Client: The target is a GFA family protein from a Marinimicrobia bacterium, possibly just one domain of it.

Its sequence: MEGGCLCGKIRFTSSVEPKSVVNCHCNNCKRSVGAAYITWAVFQKDCISFNITPPTHTAPNRAVRTFCDTCGTSIAYWHPNRESVIDITVGCLDDPEKCPPERNIWTKKRLSWIEDPGDIPDHLIYP

The starting binder, an 84-residue minibinder: DRERRRRFRERLASPEGQELFQQFAREYGAENRNEELNLFFNFIEDIAEDEGVELDYDELERVFKASPSVEEALRAYIRYLARQ

This is the structural model for those sequences.
Amino acid sequence: MEGGCLCGKIRFTSSVEPKSVVNCHCNNCKRSVGAAYITWAVFQKDCISFNITPPTHTAPNRAVRTFCDTCGTSIAYWHPNRESVIDITVGCLDDPEKCPPERNIWTKKRLSWIEDPGDIPDHLIYP
Amino acid sequence: DRERRRRFRERLASPEGQELFQQFAREYGAENRNEELNLFFNFIEDIAEDEGVELDYDELERVFKASPSVEEALRAYIRYLARQ
Repeated sequence: MEGGCLCGKIRFTSSVEPKSVVNCHCNNCKRSVGAAYITWAVFQKDCISFNITPPTHTAPNRAVRTFCDTCGTSIAYWHPNRESVIDITVGCLDDPEKCPPERNIWTKKRLSWIEDPGDIPDHLIYP
Repeated sequence: DRERRRRFRERLASPEGQELFQQFAREYGAENRNEELNLFFNFIEDIAEDEGVELDYDELERVFKASPSVEEALRAYIRYLARQ
């Protein structure tokens, strides 16, 4: 799989398919991306290769988020407590249609006007 | 701010807070200590966010690591907050 930011400066490849794809409704994801929720494709971290090292922001809870400093695209998320995986925004994939979400997580934070198609499981928090 | 921190502590210690923690634990399904630490962080963060309280994650981790289980860590953290 391949993808990148809006302006094309940052590109990545994956040698494998994602382990899972989830809609996250938590407030940190919504605020960091500026979206009503975000769909993450979860990959094995050592299978992701970037053309250049993206800029990062490390939050107080130690979560690390990557973005393009030229176009602002939110690209990836990881946490030291989940070292084996990296979460990629599905909007950054060249073919996001290959990555339909399997479940909704943090639905206790879901905005009331978000319509759920009803086919995938809701989880109040995680997994 | 003193009122926010008081409500935060009271919610964590309440029967409702304890029930919410059990919901977190069931859905999370932690299988190792790193996942338990994530569970601990995520539960405490949820209550702190609702009450507008900022967290010290070094304190949270110290309490967690000094406890033999996430359940004991939660009890220890509530006791810690009571002493503040």

What is the site like?

Consultant: It includes the target's loops around Asn61, Asn81 and Trp106, its tail from Leu124 onward, and the positively charged Arg62, Lys108 and Lys109. Every structure and outcome here is predicted, with no measured binding behind it.

Client: The first variant has Phe24→Leu, Glu27→Leu and Asn42→His. Binder Phe24 and Asn42 lie against target Trp106, Phe24 also meets Ile125, and Glu27 hydrogen-bonds to the tail's backbone. Is binding tightened or loosened?

Consultant: Loosened, by the look of the prediction. No reliable complex emerges. Losing an aromatic ring and backbone bonds together may be too much.

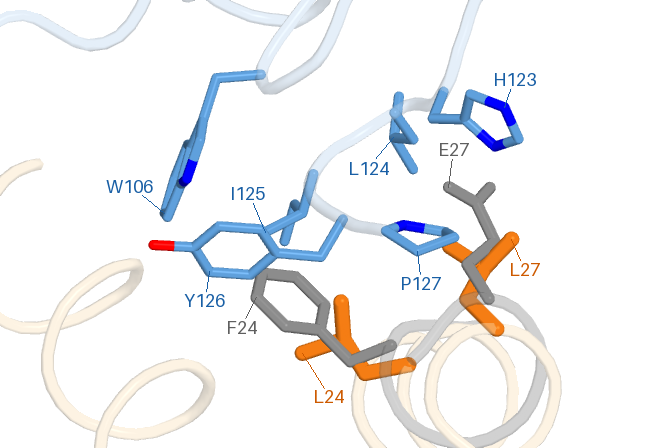
Glu27→Leu and Phe24→Leu near target Trp106, Leu124 and Ile125, with old side chains gray, new ones orange and target residues blue. Dashes in these pictures mark polar contacts in a single prediction; the description keeps to bonds found in a majority of the models.

Client: Do Glu27→Ser and Glu31→Arg make it a weaker binder? Glu27 holds target Leu124 and Ile125, while Glu31, in a loop, has no lasting partner.

Consultant: No, predicted binding is about unchanged, so we keep the starting design. Ser27 bonds to the backbone of target Tyr126, perhaps replacing what is lost, and Arg31 finds no steady partner.

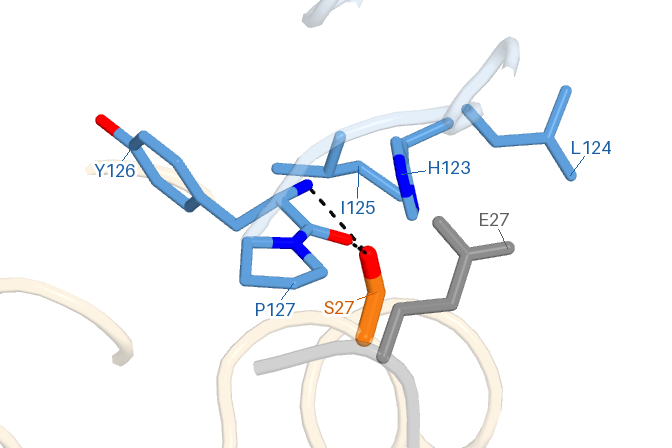
Glu27→Ser beside target Leu124, Ile125 and Tyr126.

Client: Would Phe24→Tyr, Asn38→Lys and Asp46→Glu help or hurt? Phe24 touches target Trp106 and Ile125, Asn38 bonds to Asn81, and Asp46 pairs with Lys108 and Lys109.

Consultant: Hurt badly, according to the model, which cannot place the binder with confidence. Lys38 might be repelled by target Arg82, but no single edit can be blamed.

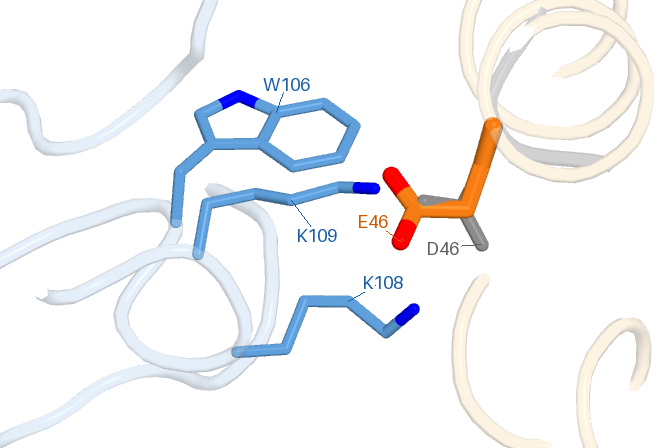
Asp46→Glu, overlaid on the earlier pose, near target Trp106, Lys108 and Lys109.

Client: How do Phe24→His, Tyr28→Phe and Asn38→Tyr stack up against the starting design? Phe24 and Asn38 sit as before, and Tyr28 rests on target Tyr126.

Consultant: Ahead in predicted binding, so all three carry forward. His24 touches target Trp106, Ile125 and Tyr126, and Phe28 stays on Tyr126. Tyr38 hydrogen-bonds to Tyr77 and lies against His79, Asn81 and Arg82. Its larger ring and hydroxyl plausibly fill that patch better, though the credit is shared.

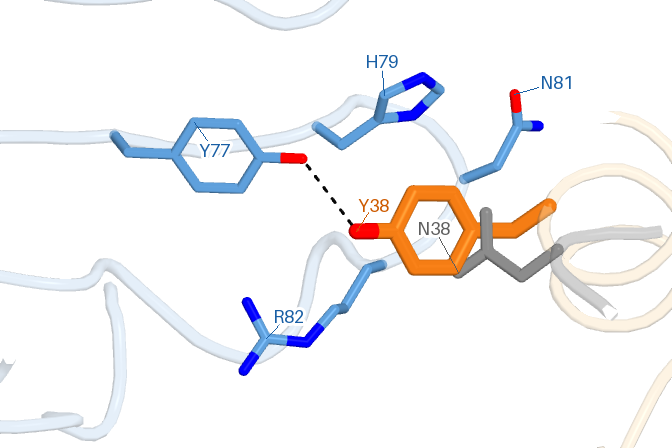
Asn38→Tyr among target Tyr77, His79, Asn81 and Arg82.

Client: Next come Leu20→Phe, Asn34→His and Asp46→Asn. Leu20 grazes target Lys108 and Ile125, Asn34 now bonds to Pro80 and Asn81, and Asp46 touches Trp106 and pairs with Lys108. Tighter or looser?

Consultant: Looser, as modelled. Phe20 reaches target Leu124 and Ile125, but His34 loses the hydrogen bonds, and Asn46 trades a salt bridge for a neutral bond to Lys108. Those losses may outweigh the added packing.

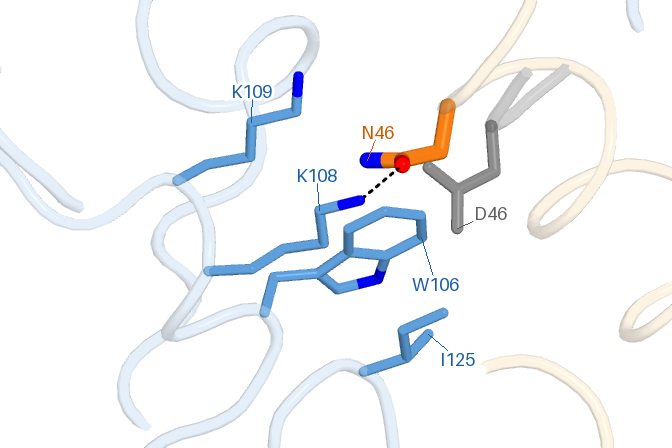
Asp46→Asn near target Trp106 and Lys108.

Client: Glu27 now bonds to the backbone of target Tyr126, and Asp46 still pairs with Lys108. Do Glu27→Leu and Asp46→Trp weaken binding?

Consultant: No, it is expected to stay about level, and neither is kept. Leu27 meets target Pro127, while Trp46 spreads over Trp106, Lys108 and Ile125. Nonpolar contact may compensate for the lost polar bonds.

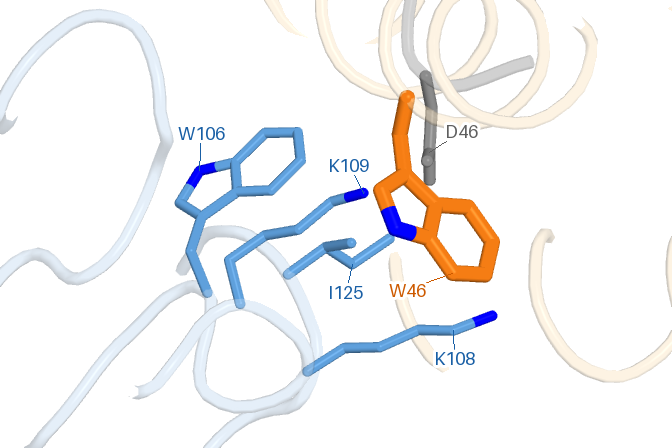
Asp46→Trp near target Trp106, Lys108 and Ile125.

Client: Would Glu35→Arg and Glu61→Phe help or hurt? Binder Glu35 only brushes target Asn81, and Glu61 forms a salt bridge with Arg62.

Consultant: The prediction says hurt, and greatly. No dependable binding arrangement appears. Removing two negative charges, one of them paired with Arg62, probably suits this basic site poorly.

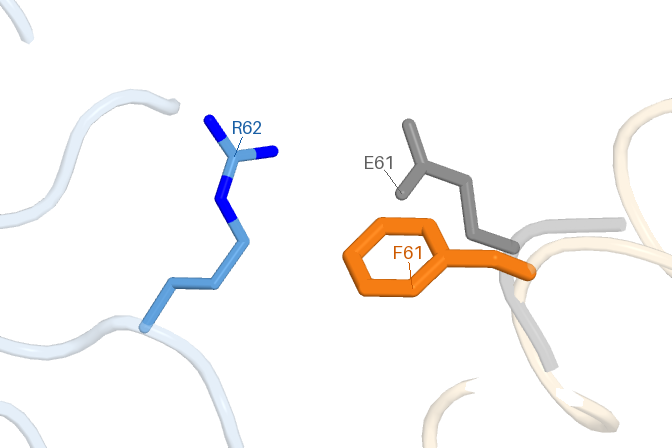
Glu61→Phe beside target Arg62.

Client: Binder Asn42 now hydrogen-bonds to target Tyr126, and Val70, in helix 5, has no steady target contact. How do Asn42→Met and Val70→Ile compare with the best design so far?

Consultant: Ahead of it in computed binding, and both stay. Met42 lies against Tyr126, where a flexible nonpolar chain may suit the ring. Ile70 remains off the interface, so any contribution is presumably indirect.

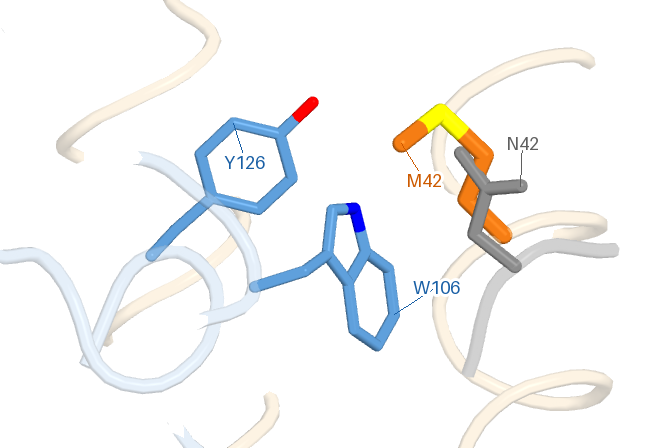
Asn42→Met near target Trp106 and Tyr126.

Client: With Asn34→Met and Asp50→Gln, is binding tightened or loosened? Asn34 bonds to target Pro80 and Asn81, and Asp50 pairs with Lys108 and Lys109.

Consultant: Sharply loosened, the model suggests, and the binder's placement is uncertain. Methionine is poorly suited to those hydrogen bonds and glutamine cannot form salt bridges, so either could be responsible.

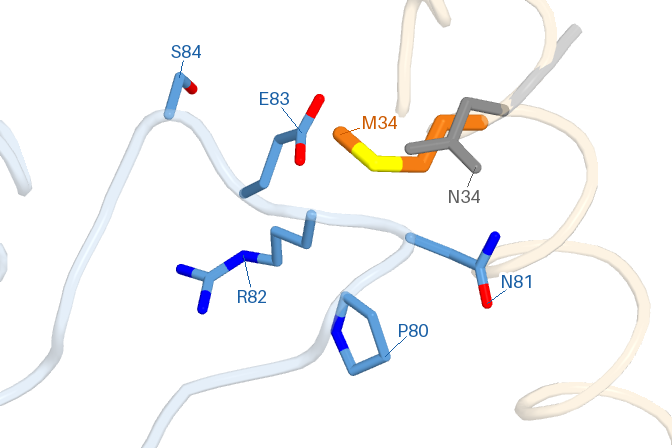
Asn34→Met, overlaid on the earlier pose, near target Pro80 and Asn81.

Client: Binder Glu45 hydrogen-bonds to target Asn28 and Asn61, and Asp58 pairs with Arg62. Do Glu45→Lys and Asp58→Glu make a weaker binder?

Consultant: Yes, much weaker in prediction. Lys45 hardly reaches target Asn28, Glu58 has no lasting partner, and binder Phe41 leaves Arg62. Lysine cannot accept hydrogen bonds as glutamate does, and at 58 the same charge on a longer chain may not suffice.

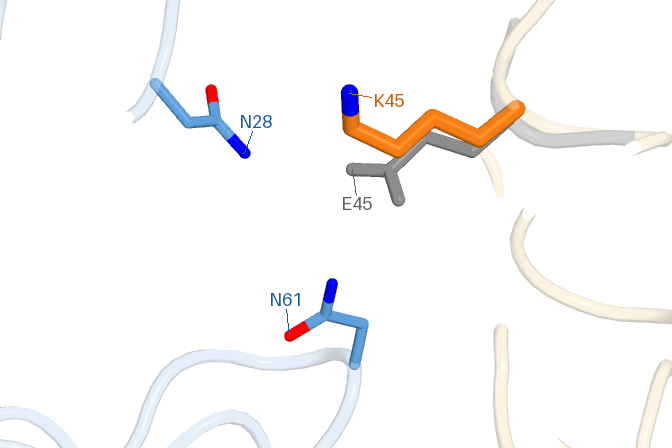
Glu45→Lys near target Asn28 and Asn61.

Client: What about Met42→Trp, Glu49→Leu and Glu61→Trp? Met42 touches target Tyr126, Glu49 bonds to target Asn27 and Lys109, and Glu61 pairs with Arg62. Help or hurt?

Consultant: They are predicted to hurt a great deal, leaving no trustworthy complex. Two salt bridges become impossible, and the bulky rings may also crowd the interface.

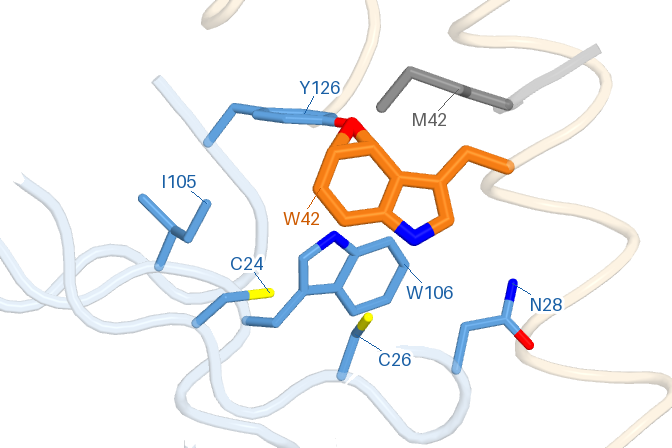
Met42→Trp near target Asn28, Trp106 and Tyr126.

Client: How do Glu27→Ser and Asn34→Ser stack up? Glu27 rests on target Tyr126, and Asn34 bonds to Pro80 and Asn81.

Consultant: Ahead on modelled binding, so both join the best design so far. Ser27 keeps Tyr126, and Ser34 keeps only the bond to Asn81. The contacts don't explain the gain.

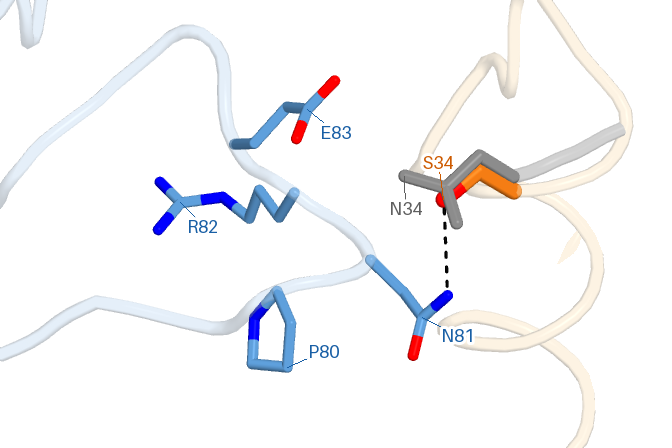
Asn34→Ser beside target Pro80 and Asn81.

Client: From there, do Ser27→Glu and Ser34→Gly tighten or loosen binding? The serines touch target Tyr126 and Asn81, respectively.

Consultant: They loosen it, going by the prediction. Glu27 bonds to the backbone of target Ile125 and Tyr126, but Gly34 scarcely meets Asn81. Glycine has no hydroxyl for that bond and may also destabilize helix 3.

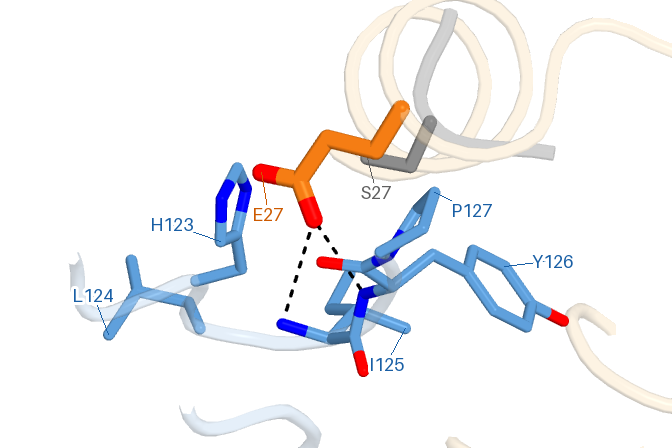
Ser27→Glu beside target Ile125 and Tyr126.

Client: His24 lies against target Trp106 and Ile125, and Ser34 bonds to Asn81. Do His24→Phe and Ser34→Asn weaken the binder?

Consultant: No, computed binding is much the same, and neither is adopted. Phe24 touches target Ile125 and Tyr126, while Asn34 regains Pro80. Both positions seem to tolerate either residue, unless the effects cancel.

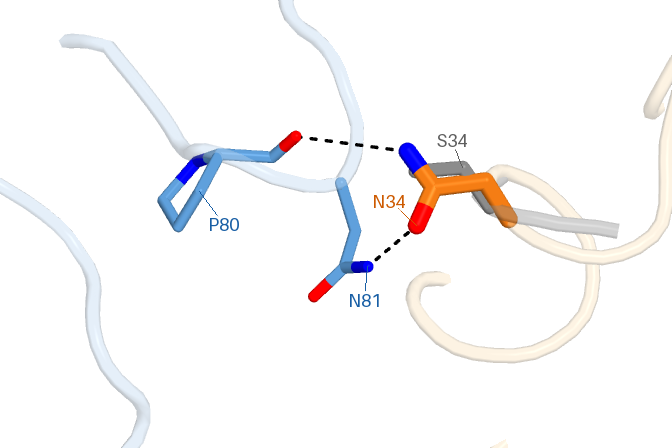
Ser34→Asn beside target Pro80 and Asn81.

Client: Would Leu39→Val and Ala82→Gly help or hurt? These binder residues, in helices 3 and 5, have no steady target contact.

Consultant: Help, in the model, and both carry forward. Neither new residue gains a lasting contact, so the interface offers no explanation. The binder's own packing might shift.

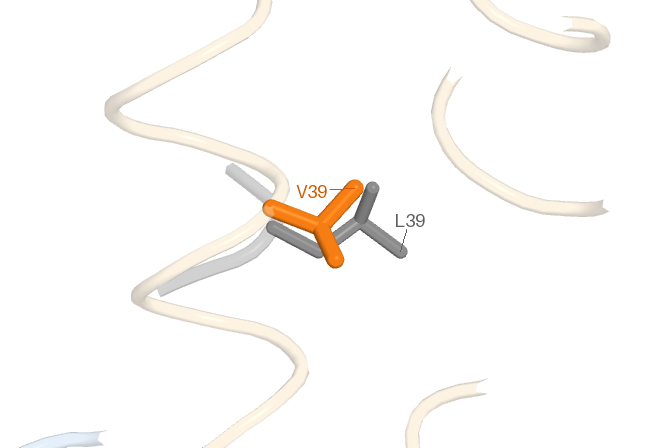
Leu39→Val, with no target residue close enough to draw.

Client: How do Ser27→Glu and Ser34→Asn compare with the best design so far? The serines still meet target Tyr126 and Asn81.

Consultant: Behind it in predicted binding, even though Glu27 bonds to target Tyr126 and reaches Pro127, and Asn34 adds bonds to Pro80 and Asn81. This mirrors the earlier gain from the serine pair: more contacts need not mean a better design.

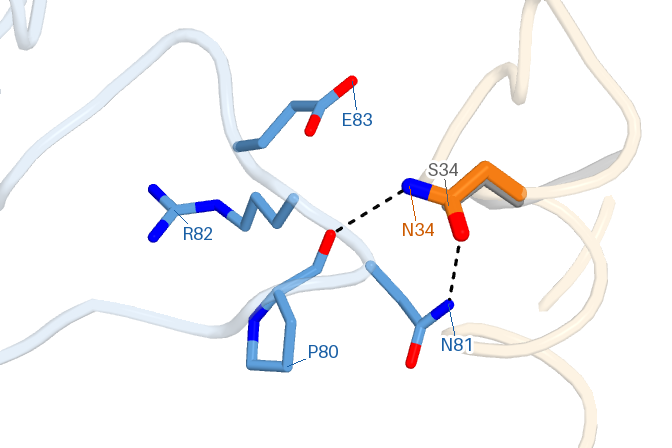
Ser34→Asn near target Pro80, Asn81 and Arg82.

Client: Asp50 pairs with target Lys109, and Tyr57, in helix 4, covers Pro60 and Asn61. With Asp50→Lys and Tyr57→Arg, is binding tighter or looser?

Consultant: Far looser, by the look of the model, which settles on no convincing complex. The new positive charges probably face repulsion from target Lys109 and Arg62, and the ring against Pro60 is gone.

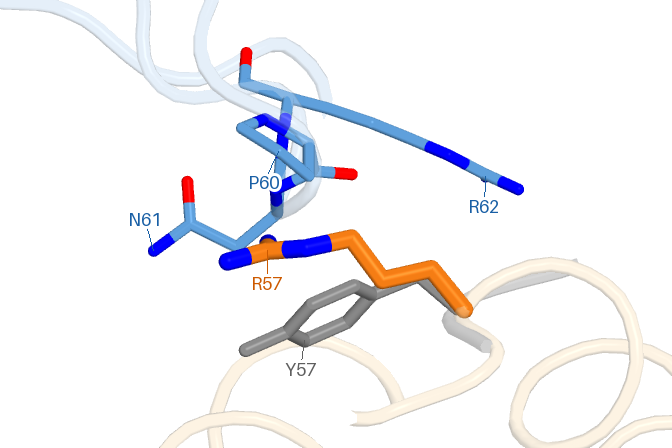
Tyr57→Arg, overlaid on the earlier pose, near target Pro60, Asn61 and Arg62.

Client: Do Phe28→Ser, Leu37→Phe and Glu61→Asp make a weaker binder? Phe28 touches target Arg82 and Tyr126, Leu37 touches Asn81, and Glu61 pairs with Arg62.

Consultant: Yes, predicted to be much weaker. Phe37 and Asp61 keep their partners, but Ser28 only grazes Tyr126, and binder Ser27, Phe41 and Met42 lose contacts. The missing ring at 28 is a likely cause, though it isn't isolated.

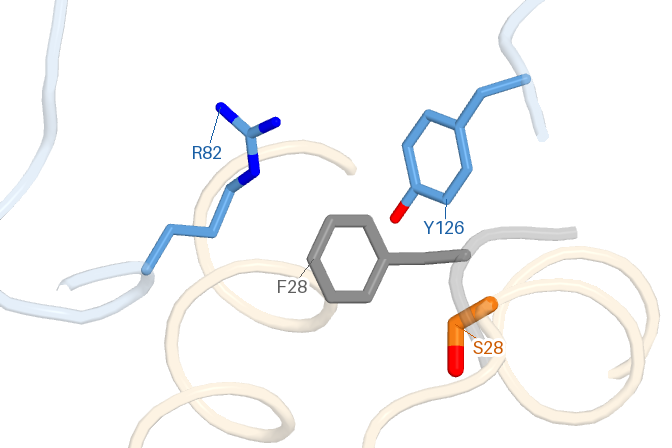
Phe28→Ser near target Arg82 and Tyr126.

Client: Which design is best overall?

Consultant: The one combining His24, Ser27, Phe28, Ser34, Tyr38, Val39, Met42, Ile70 and Gly82. It is predicted to bind far better than the start, with a confidently modelled interface.

Its sequence: DRERRRRFRERLASPEGQELFQQHARSFGAENRSEELYVFFMFIEDIAEDEGVELDYDELERVFKASPSIEEALRAYIRYLGRQ

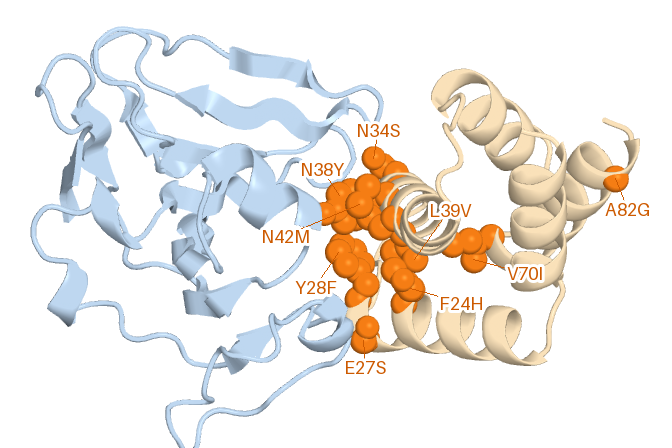
The whole final complex, with the target pale blue, the binder pale orange and side chains that differ from the start as orange spheres.

Client: So what does this target want from a binder?

Consultant: The predictions favor rings at binder positions 24 and 28, against target Trp106, Ile125, Tyr126 and Arg82, with tyrosine at 38 reaching Tyr77 and at 57 covering Pro60. They favor serines together at 27 and 34, and methionine at 42, which ends up against Asn61.

They also favor keeping the binder's acidic residues: Glu45 for target Asn61, Glu49 and Asp50 for Lys109, and Asp58 and Glu61 for Arg62. Asp46 pairs with Lys108, although a variant with tryptophan there holds level.

Avoid positive charges at 38, 45, 50 and 57, stripping the acids from 49, 50 or 61, and shrinking the rings at 24 or 28. Since the edits all come in groups, these preferences are inferences about individual positions.